Mutating a minibinder against a Rothia histidine kinase

An arginine stands out from one helix of our target, a sequence from a Rothia histidine kinase. Its long side chain offers both a positive tip to pair with and a hydrocarbon stem to rest against. Nearby are small alanines and a glycine-rich loop, and facing them is a 90-residue helical minibinder.

Target sequence: MRWQRLFEDFESRWAAQRQRGIEEDAAEESRLIAARSTMTELLGAHQGAALRLMTASGRTVAGALESVGADWVLVLQRGEEHLVPIRAITWWEPASPPRRGASGGTLRFTTALRALAAHREPVRLLSLRGAEEVECEGVIERVGADHLILRLSAEHAGATRSDRGRRVYPFRAIAALAVPARGTEADGR

Starting binder: SKYDEMAEILREALAEASDAKVRQALKDNLFIAEELAEIEAQGGEESEEQRAAREEDEALMRKALRFVLEQTKDSPSMQAKVRRLQRFLQ

Here is the predicted structure of the unmutated complex.
């Protein structure tokens, strides 16, 4: 829900920028961003538009590019939000024209992860083991500087009442996190 | 909570803001404020780890507010909103 609200401001933002004569500055800024060739800046210029990307695990994610942070993106695909570290993107392609005046944010991956942890959002964590994608379900318990601790769901942990079933993921091993739509009552856990 | 109050002011600022970088900075702060409000609403005693994370988040919010203040010198309404937000983070 909170992520959807950010998307909803999209059309008014675009119109207001045109009214301030930002069109000329936005066009020049887009050319300057392309000349610098940083992936983060290029993705930030595409925020609010559709794309298709492939993660390091070989999974394709396609949909609306809702948010771009300093080192991550959020893609909405059919009611599921995918949080993808930019370093885990092997390639991406635009699926609609970019929105003028779009700009990425400066929030880091750790901040996005702490939001998921604070809301106790159940996540599907997609990681790499060699060439294989491995999926686990759980709740992010803790976010460090370069790792997270996932408390595995009871299904993966084999027990419901102990601290067993914790797994530590370095960020470099994470291909994506998928956050399912809030359709079931998760706050009853 | 102070974070709920900050979130309301941030939504008002977003409704007024037109510059893309300003809007993004305000959205980043709104995201943090809503996160911290949710943590506070869950109650309980704040651990040392939770306190450190909150302080880091507030530092990020302060940095973004300084940016917005600098970029909106021509808007007294925005200036007032940003200074109200800064007071919550003193």
């Amino acid at each position: 829900m909170r992520w959807q609200r950010l998307f909803e401001d999209f059309e008014s933002r675009w119109a207001a920028q045109r009214q301030r004569g930002i069109e000329e500055d936005a066009a020049e800024e887009s050319r300057l961003i392309a000349a610098r060739s940083t992936m983060t800046e290029l993705l930030g210029a595409h925020q609010g538009a559709a794309l298709r990307l492939m993660t390091a695990s070989g999974r394709t994610v396609a949909g609306a590019l809702e948010s771009v942070g300093a080192d991550w993106v959020l893609v909405l695909q059919r009611g599921e939000e995918h949080l993808v570290p930019i370093r885990a993107i092997t390639w991406w392609e635009p699926a609609s024209p970019p929105r003028r005046g779009a700009s990425g944010g400066t929030l880091r991956f750790t901040t996005a992860l702490r939001a998921l942890a604070a809301h106790r959002e159940p996540v599907r964590l997609l990681s790499l083991r060699g060439a294989e994608e491995v999926e686990c379900e759980g709740v992010i318990e803790r976010v460090g500087a370069d790792h997270l601790i996932l408390r595995l769901s009871a299904e993966h942990a084999g027990a419901t009442r102990s601290d067993r079933g914790r797994r530590v993921y370095p960020f470099r091993a994470i291909a994506a996190l998928a956050v399912p739509a809030r359709g079931t009552e998760a706050d009853g856990r | 909570s102070k974070y709920d109050e900050m979130a309301e002011i941030l939504r008002e600022a977003l409704a007024e803001a037109s510059d893309a970088k300003v809007r993004q900075a305000l959205k980043d702060n709104l995201f943090i404020a809503e996160e911290l409000a949710e943590i506070e609403a869950q109650g309980g005693e704040e651990s040392e780890e939770q306190r450190a994370a909150r302080e880091e988040d507030e530092a990020l919010m302060r940095k973004a507010l300084r940016f917005v203040l600098e970029q909106t010198k021509d808007s007294p309404s925005m200036q007032a909103k940003v200074r109200r937000l800064q007071r919550f983070l003193q």

Nothing here is measured in a lab: the structures are predictions, and each outcome reflects how a model rates the interface.

At the start, the binder's second helix runs from the target's loop, around Gly101 to Leu107, to its helical residues Ala115, Ala118 and His119. The binder's third helix meets that prominent arginine, Arg114, and the target's Arg142. Each trial makes one or more mutations in the best binder so far, the incumbent.

1. Q: What does aspartate in place of Glu35 do? A: The variant ranks far worse than the starting design. Glu35, on the second helix, rests against the target's Ala115, whereas the aspartate version cannot be placed on the target with confidence. The charge is the same and the side chain one carbon shorter, so the loss may lie in reach and nonpolar surface.

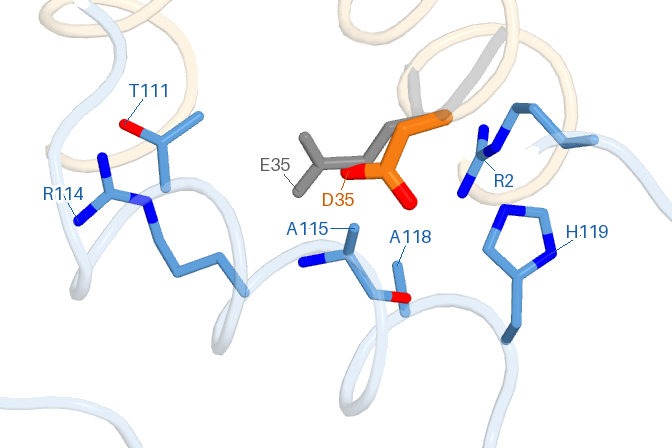
Aspartate (orange) in place of Glu35 (gray), overlaid on the earlier pose, with target residues including Arg114, Ala115 and His119 in blue. In every panel, a dashed line is a polar contact in that particular model; the discussion ignores those that don't recur across predictions.

2. Q: How does glutamine in place of Asp57 fare? A: It is expected to hurt. Asp57, on the third helix, forms a salt bridge with the target's Arg114, and with glutamine the binder's position becomes uncertain. An amide can still make hydrogen bonds, but it lacks the negative charge that probably suits this spot.

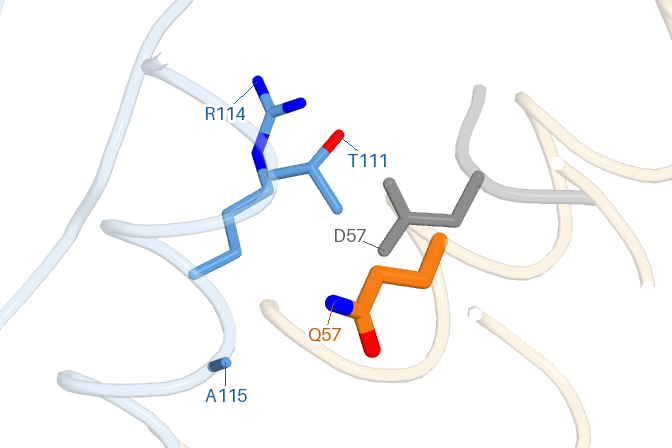
Glutamine in place of Asp57, with the target's Thr111, Arg114 and Ala115.

3. Q: What about asparagine in place of Glu38, together with tryptophan in place of Gln42? A: The pair scores below the incumbent. On the second helix, Glu38 lies against the target's His119, and Gln42 hydrogen-bonds to the backbone of the target's Ala118. The variant yields no dependable model of the complex. Lost charge, a lost hydrogen bond or tryptophan's bulk could be responsible, and the trial cannot separate them.

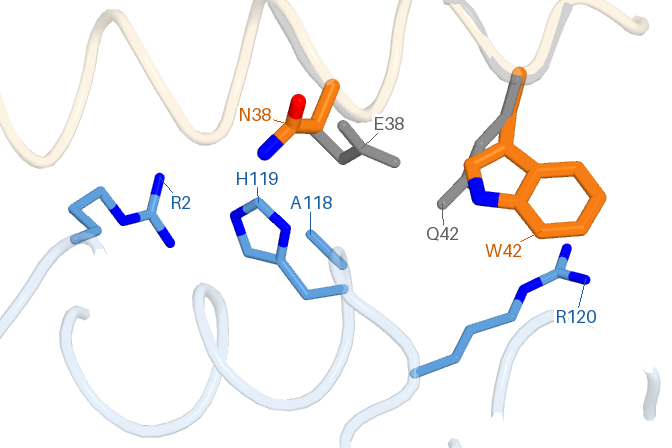
Asparagine in place of Glu38 and tryptophan in place of Gln42, overlaid on the earlier pose, with the target's Ala118, His119 and Arg120.

4. Q: What happens with asparagine in place of Glu56? A: The result is a poorer predicted binder. Glu56 gives the third helix another salt bridge to the target's Arg114, and the variant has no clear docking arrangement. Asparagine is both shorter and neutral, so this does not show that the charge itself is needed.

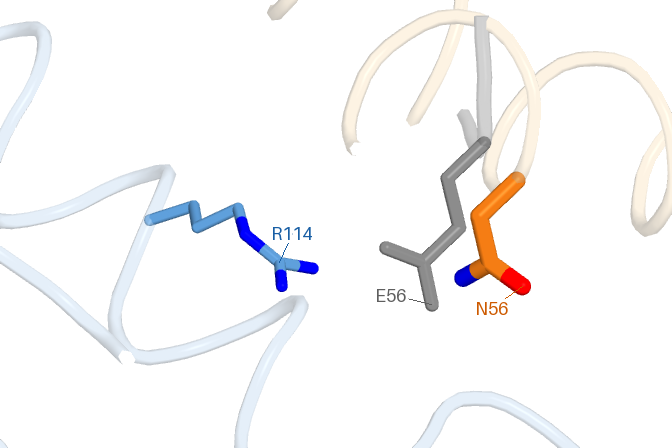
Asparagine in place of Glu56, with the target's Arg114.

5. Q: What does asparagine in place of Ala64 do? A: It ranks far better and becomes the incumbent. Ala64, on the third helix, has no consistent partner, while asparagine hydrogen-bonds to Thr106 in the target's loop. The binder also shifts: its Asp28 now meets the target's Gly105, its Leu60 rests on Thr106, and its Asp57 hydrogen-bonds to the target's Thr111. The gain plausibly comes from this whole adjustment as well as the new amide's bond.

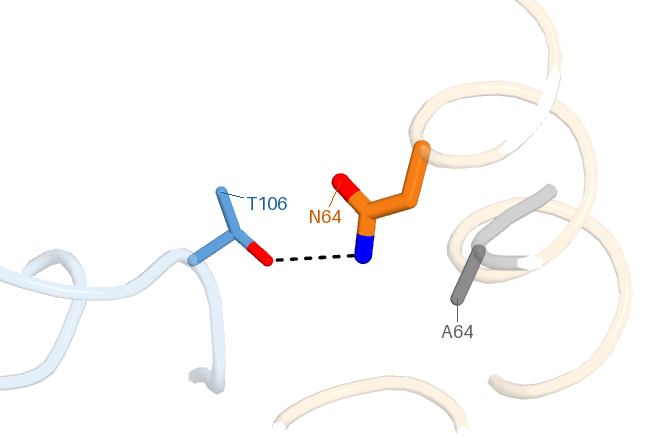
Asparagine in place of Ala64, with the target's Thr106.

6. Q: How do leucine in place of Ala25 and glutamine in place of Glu56 fare together? A: They score above the incumbent, and both are carried forward. On the second helix, Ala25 makes no lasting contact, and leucine only grazes the target's Thr106. Glu56, by now paired with the target's Arg108 and Arg114, gives way to a glutamine with no regular partner. These contacts do not explain the gain, and neither mutation can take the credit alone.

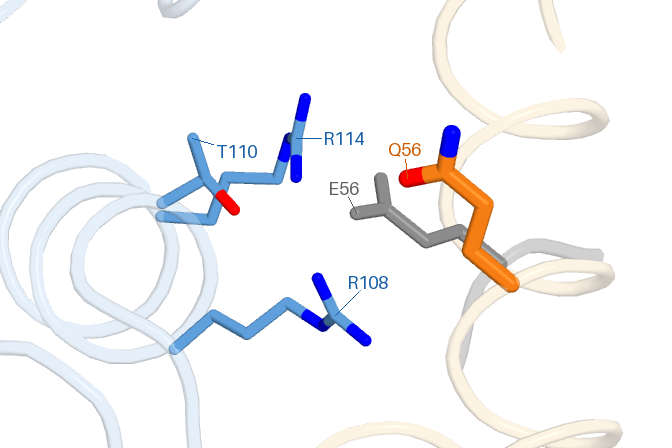
Glutamine in place of Glu56, with the target's Arg108, Thr110 and Arg114.

7. Q: What about phenylalanine in place of Arg23? A: It ranks about level with the incumbent, which stays. Arg23, on the second helix, forms a salt bridge with the target's Glu11, while phenylalanine instead lies against the target's Phe10 and Trp14. Aromatic packing may roughly repay the lost charge pair.

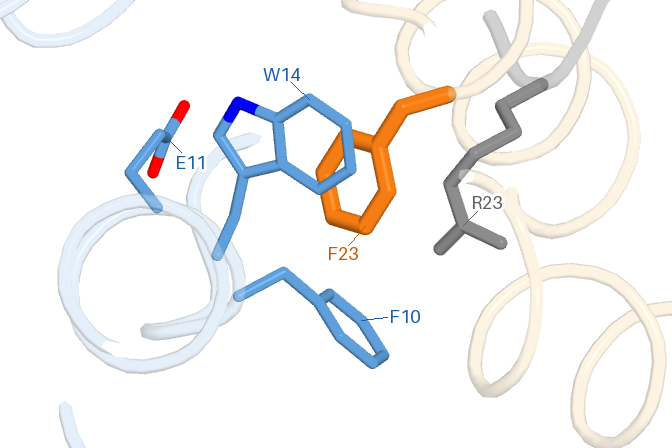
Phenylalanine in place of Arg23, with the target's Phe10, Glu11 and Trp14.

8. Q: What follows from asparagine in place of Phe31? A: This is a far poorer predicted binder. From the second helix, Phe31 nestles among the target's Leu6, Phe7, Leu107, Thr111 and Ala115. With asparagine, no trustworthy arrangement emerges. A small polar amide is probably a poor substitute for a broad ring on this largely nonpolar patch.

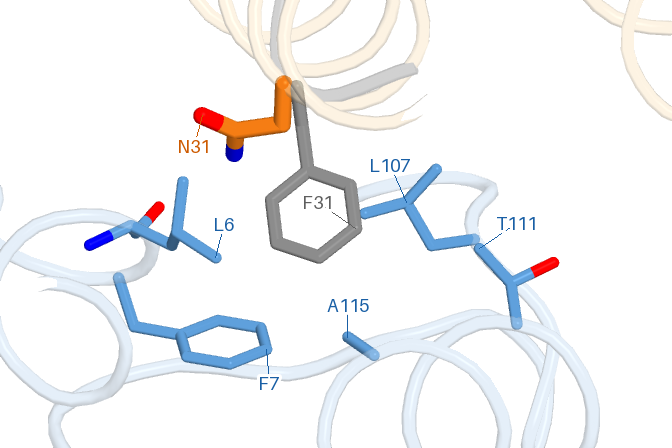
Asparagine in place of Phe31, overlaid on the earlier pose, with the target's Leu6, Phe7, Leu107, Thr111 and Ala115.

9. Q: How does leucine in place of Glu35 fare? A: It is expected to help, and it joins the incumbent. Glutamate touches the target's Ala115 and hydrogen-bonds to its His119. Leucine gives up that bond and sits against both Ala115 and the target's Arg114. This spot seems to favor nonpolar bulk, which would also fit the poor showing of the short, charged aspartate.

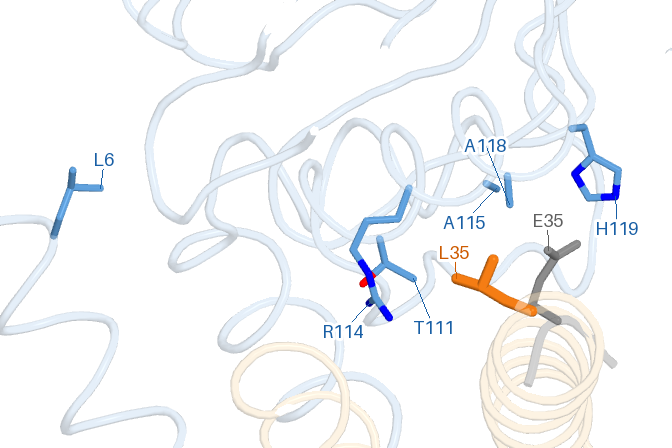
Leucine in place of Glu35, with target residues including Arg114, Ala115 and His119.

10. Q: What does proline in place of Ala53 do? A: The ranking hardly moves, and alanine stays. Either residue, on the third helix, rests against the target's Arg114. Proline often disturbs helices, but the prediction tolerates it here, perhaps because its compact ring preserves the contact.

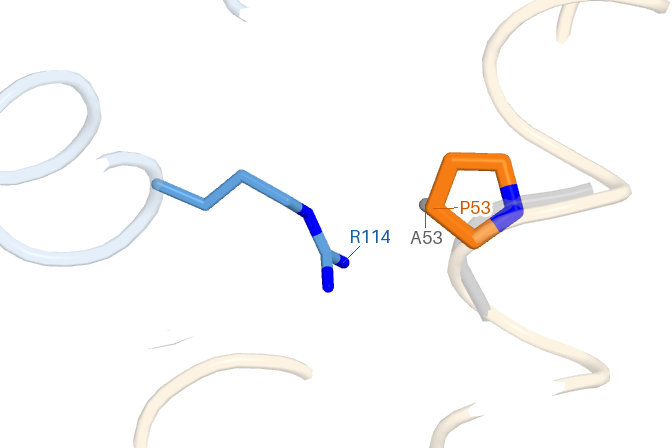
Proline in place of Ala53, with the target's Arg114.

11. Q: What happens with lysine in place of Leu35 and isoleucine in place of Glu49? A: The variant scores far below the incumbent. Leu35 lies against the target's Arg114 and Ala115, and Glu49, on the third helix, forms a salt bridge with the target's Arg142. With both replaced, the binder's placement is unreliable. Lysine's positive charge beside Arg114 is a reasonable suspect, but isoleucine may contribute too.

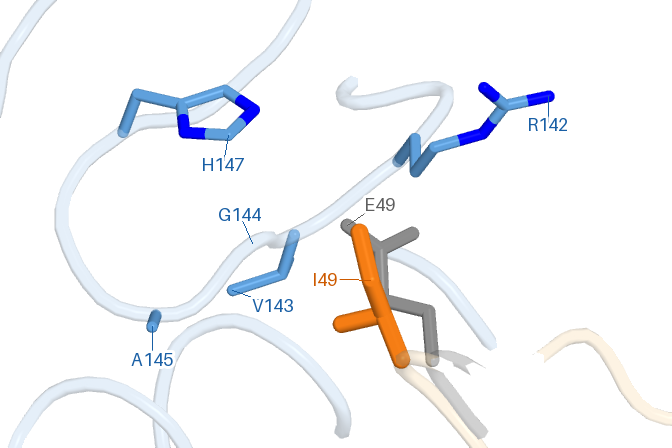
Isoleucine in place of Glu49, overlaid on the earlier pose, with target residues including Arg142, Val143 and Gly144.

12. Q: What about glutamate in place of both Ile39 and Gln56? A: The pair scores about the same as the incumbent and is not kept. Ile39, on the second helix, only brushes the target's Arg114 and Ala118, whereas glutamate there forms a salt bridge with Arg114. Position 56 has no stable partner either way, and the binder's Leu60 loses touch with the target's Leu107. Gain and loss may cancel, though neither mutation is tested alone.

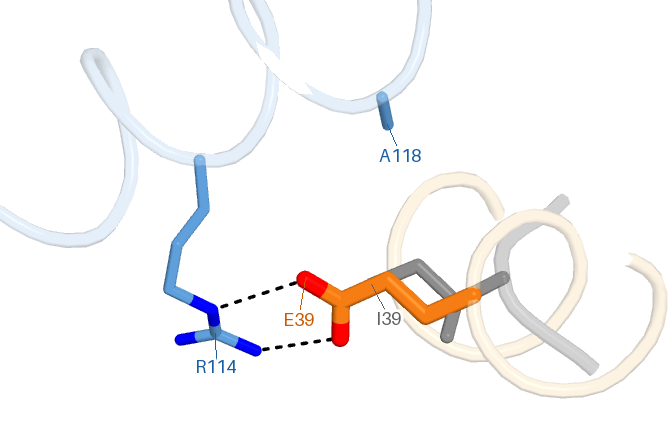
Glutamate in place of Ile39, with the target's Arg114 and Ala118.

13. Q: How does glutamate in place of Ala53 fare? A: It is expected to make little difference, so the incumbent stands. Glutamate keeps alanine's contact with the target's Arg114 and adds a salt bridge, while the binder's Leu60 again parts from the target's Leu107. With the binder's Asp57 already beside that arginine, another acid may have little to offer.

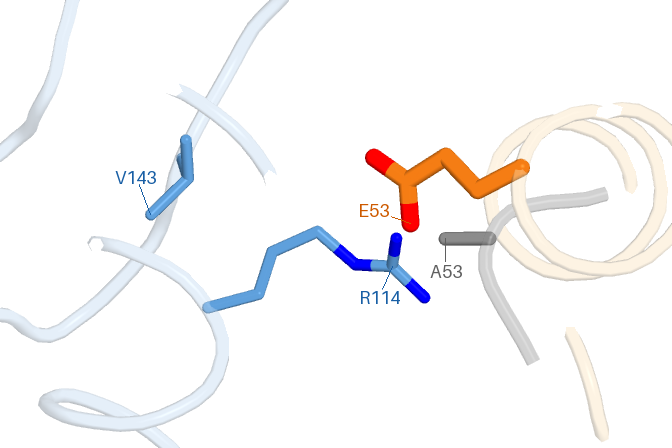
Glutamate in place of Ala53, with the target's Arg114 and Val143.

14. Q: What does glutamine in place of Glu49 do? A: It is a comparable predicted binder and is not carried forward. Glutamate's packing and salt bridge with the target's Arg142 give way to contact with the target's Gly144. The charge pair therefore looks dispensable. That adds to the suspicion of lysine in trial 11, although glutamine cannot tell us how isoleucine behaves.

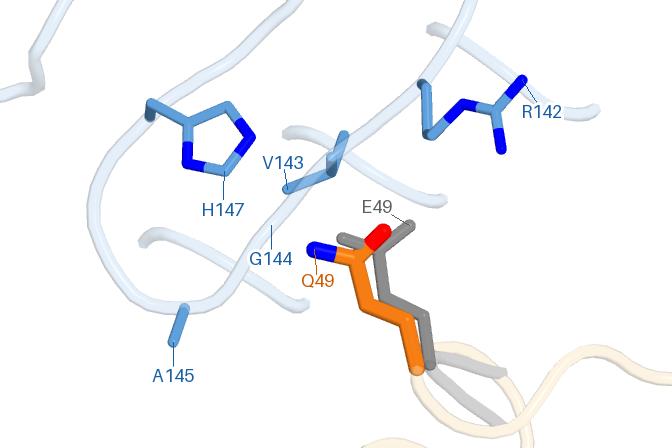
Glutamine in place of Glu49, with target residues including Arg142 and Gly144.

15. Q: What happens with tyrosine in place of Lys21? A: It ranks about even, leaving the incumbent unchanged. Lys21, on the second helix, skims the target's Ser103. Tyrosine makes similarly faint contact with the target's Ser103, Gly104 and Thr106, while the binder's Gln24 slips off Ser103. The position seems too peripheral for a larger ring to matter.

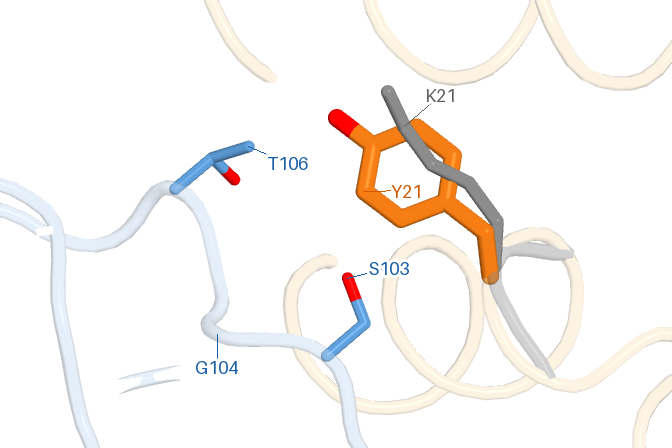
Tyrosine in place of Lys21, with the old binder overlaid on the new pose beside the target's Ser103, Gly104 and Thr106.

The best design overall is the incumbent from trial 9, which ranks far better than the start and has a confidently predicted interface. It carries leucine in place of Ala25, leucine in place of Glu35, glutamine in place of Glu56 and asparagine in place of Ala64.

Final binder: SKYDEMAEILREALAEASDAKVRQLLKDNLFIAELLAEIEAQGGEESEEQRAAREQDEALMRKNLRFVLEQTKDSPSMQAKVRRLQRFLQ

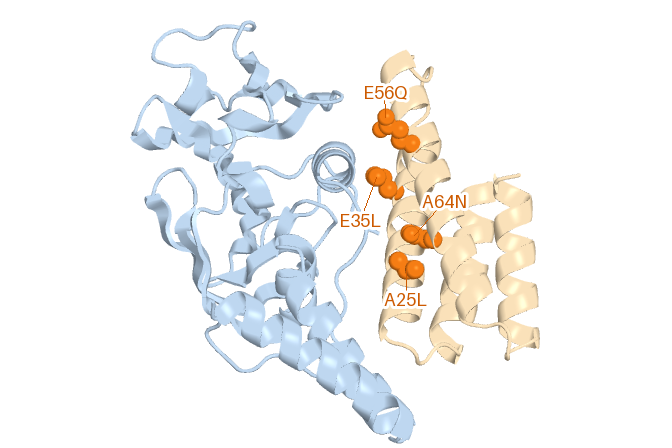
The whole final complex, with the target pale blue, the binder pale orange and side chains that differ from the start as orange spheres.

So what does this target want? On the binder's second helix, the predictions favor nonpolar side chains: a large one like Phe31 over the target's Leu107, Thr111 and Ala115, and Leu35 against its Arg114 and Ala115. On the third helix, they favor well-placed polar groups: the acidic Asp57 for the target's Arg114 and Thr111, and the amide of Asn64 for its Thr106.

The binder's Gln24, Asp28 and Gln42 add modelled hydrogen bonds, and its Ala20, Ile32 and Leu60 add packing, though none is mutated alone. Leu25 and Gln56 are favored as a pair, while binder positions 21, 23, 49 and 53 tolerate the single mutations tried.

The predictions argue against a small polar residue at binder position 31, aspartate at 35, glutamine at 57 and, in the starting design, asparagine at 56. They also disfavor lysine at 35 combined with isoleucine at 49, and asparagine at 38 combined with tryptophan at 42. However inviting the target's Arg114 looks, the extra salt bridges offered to it bring no predicted gain.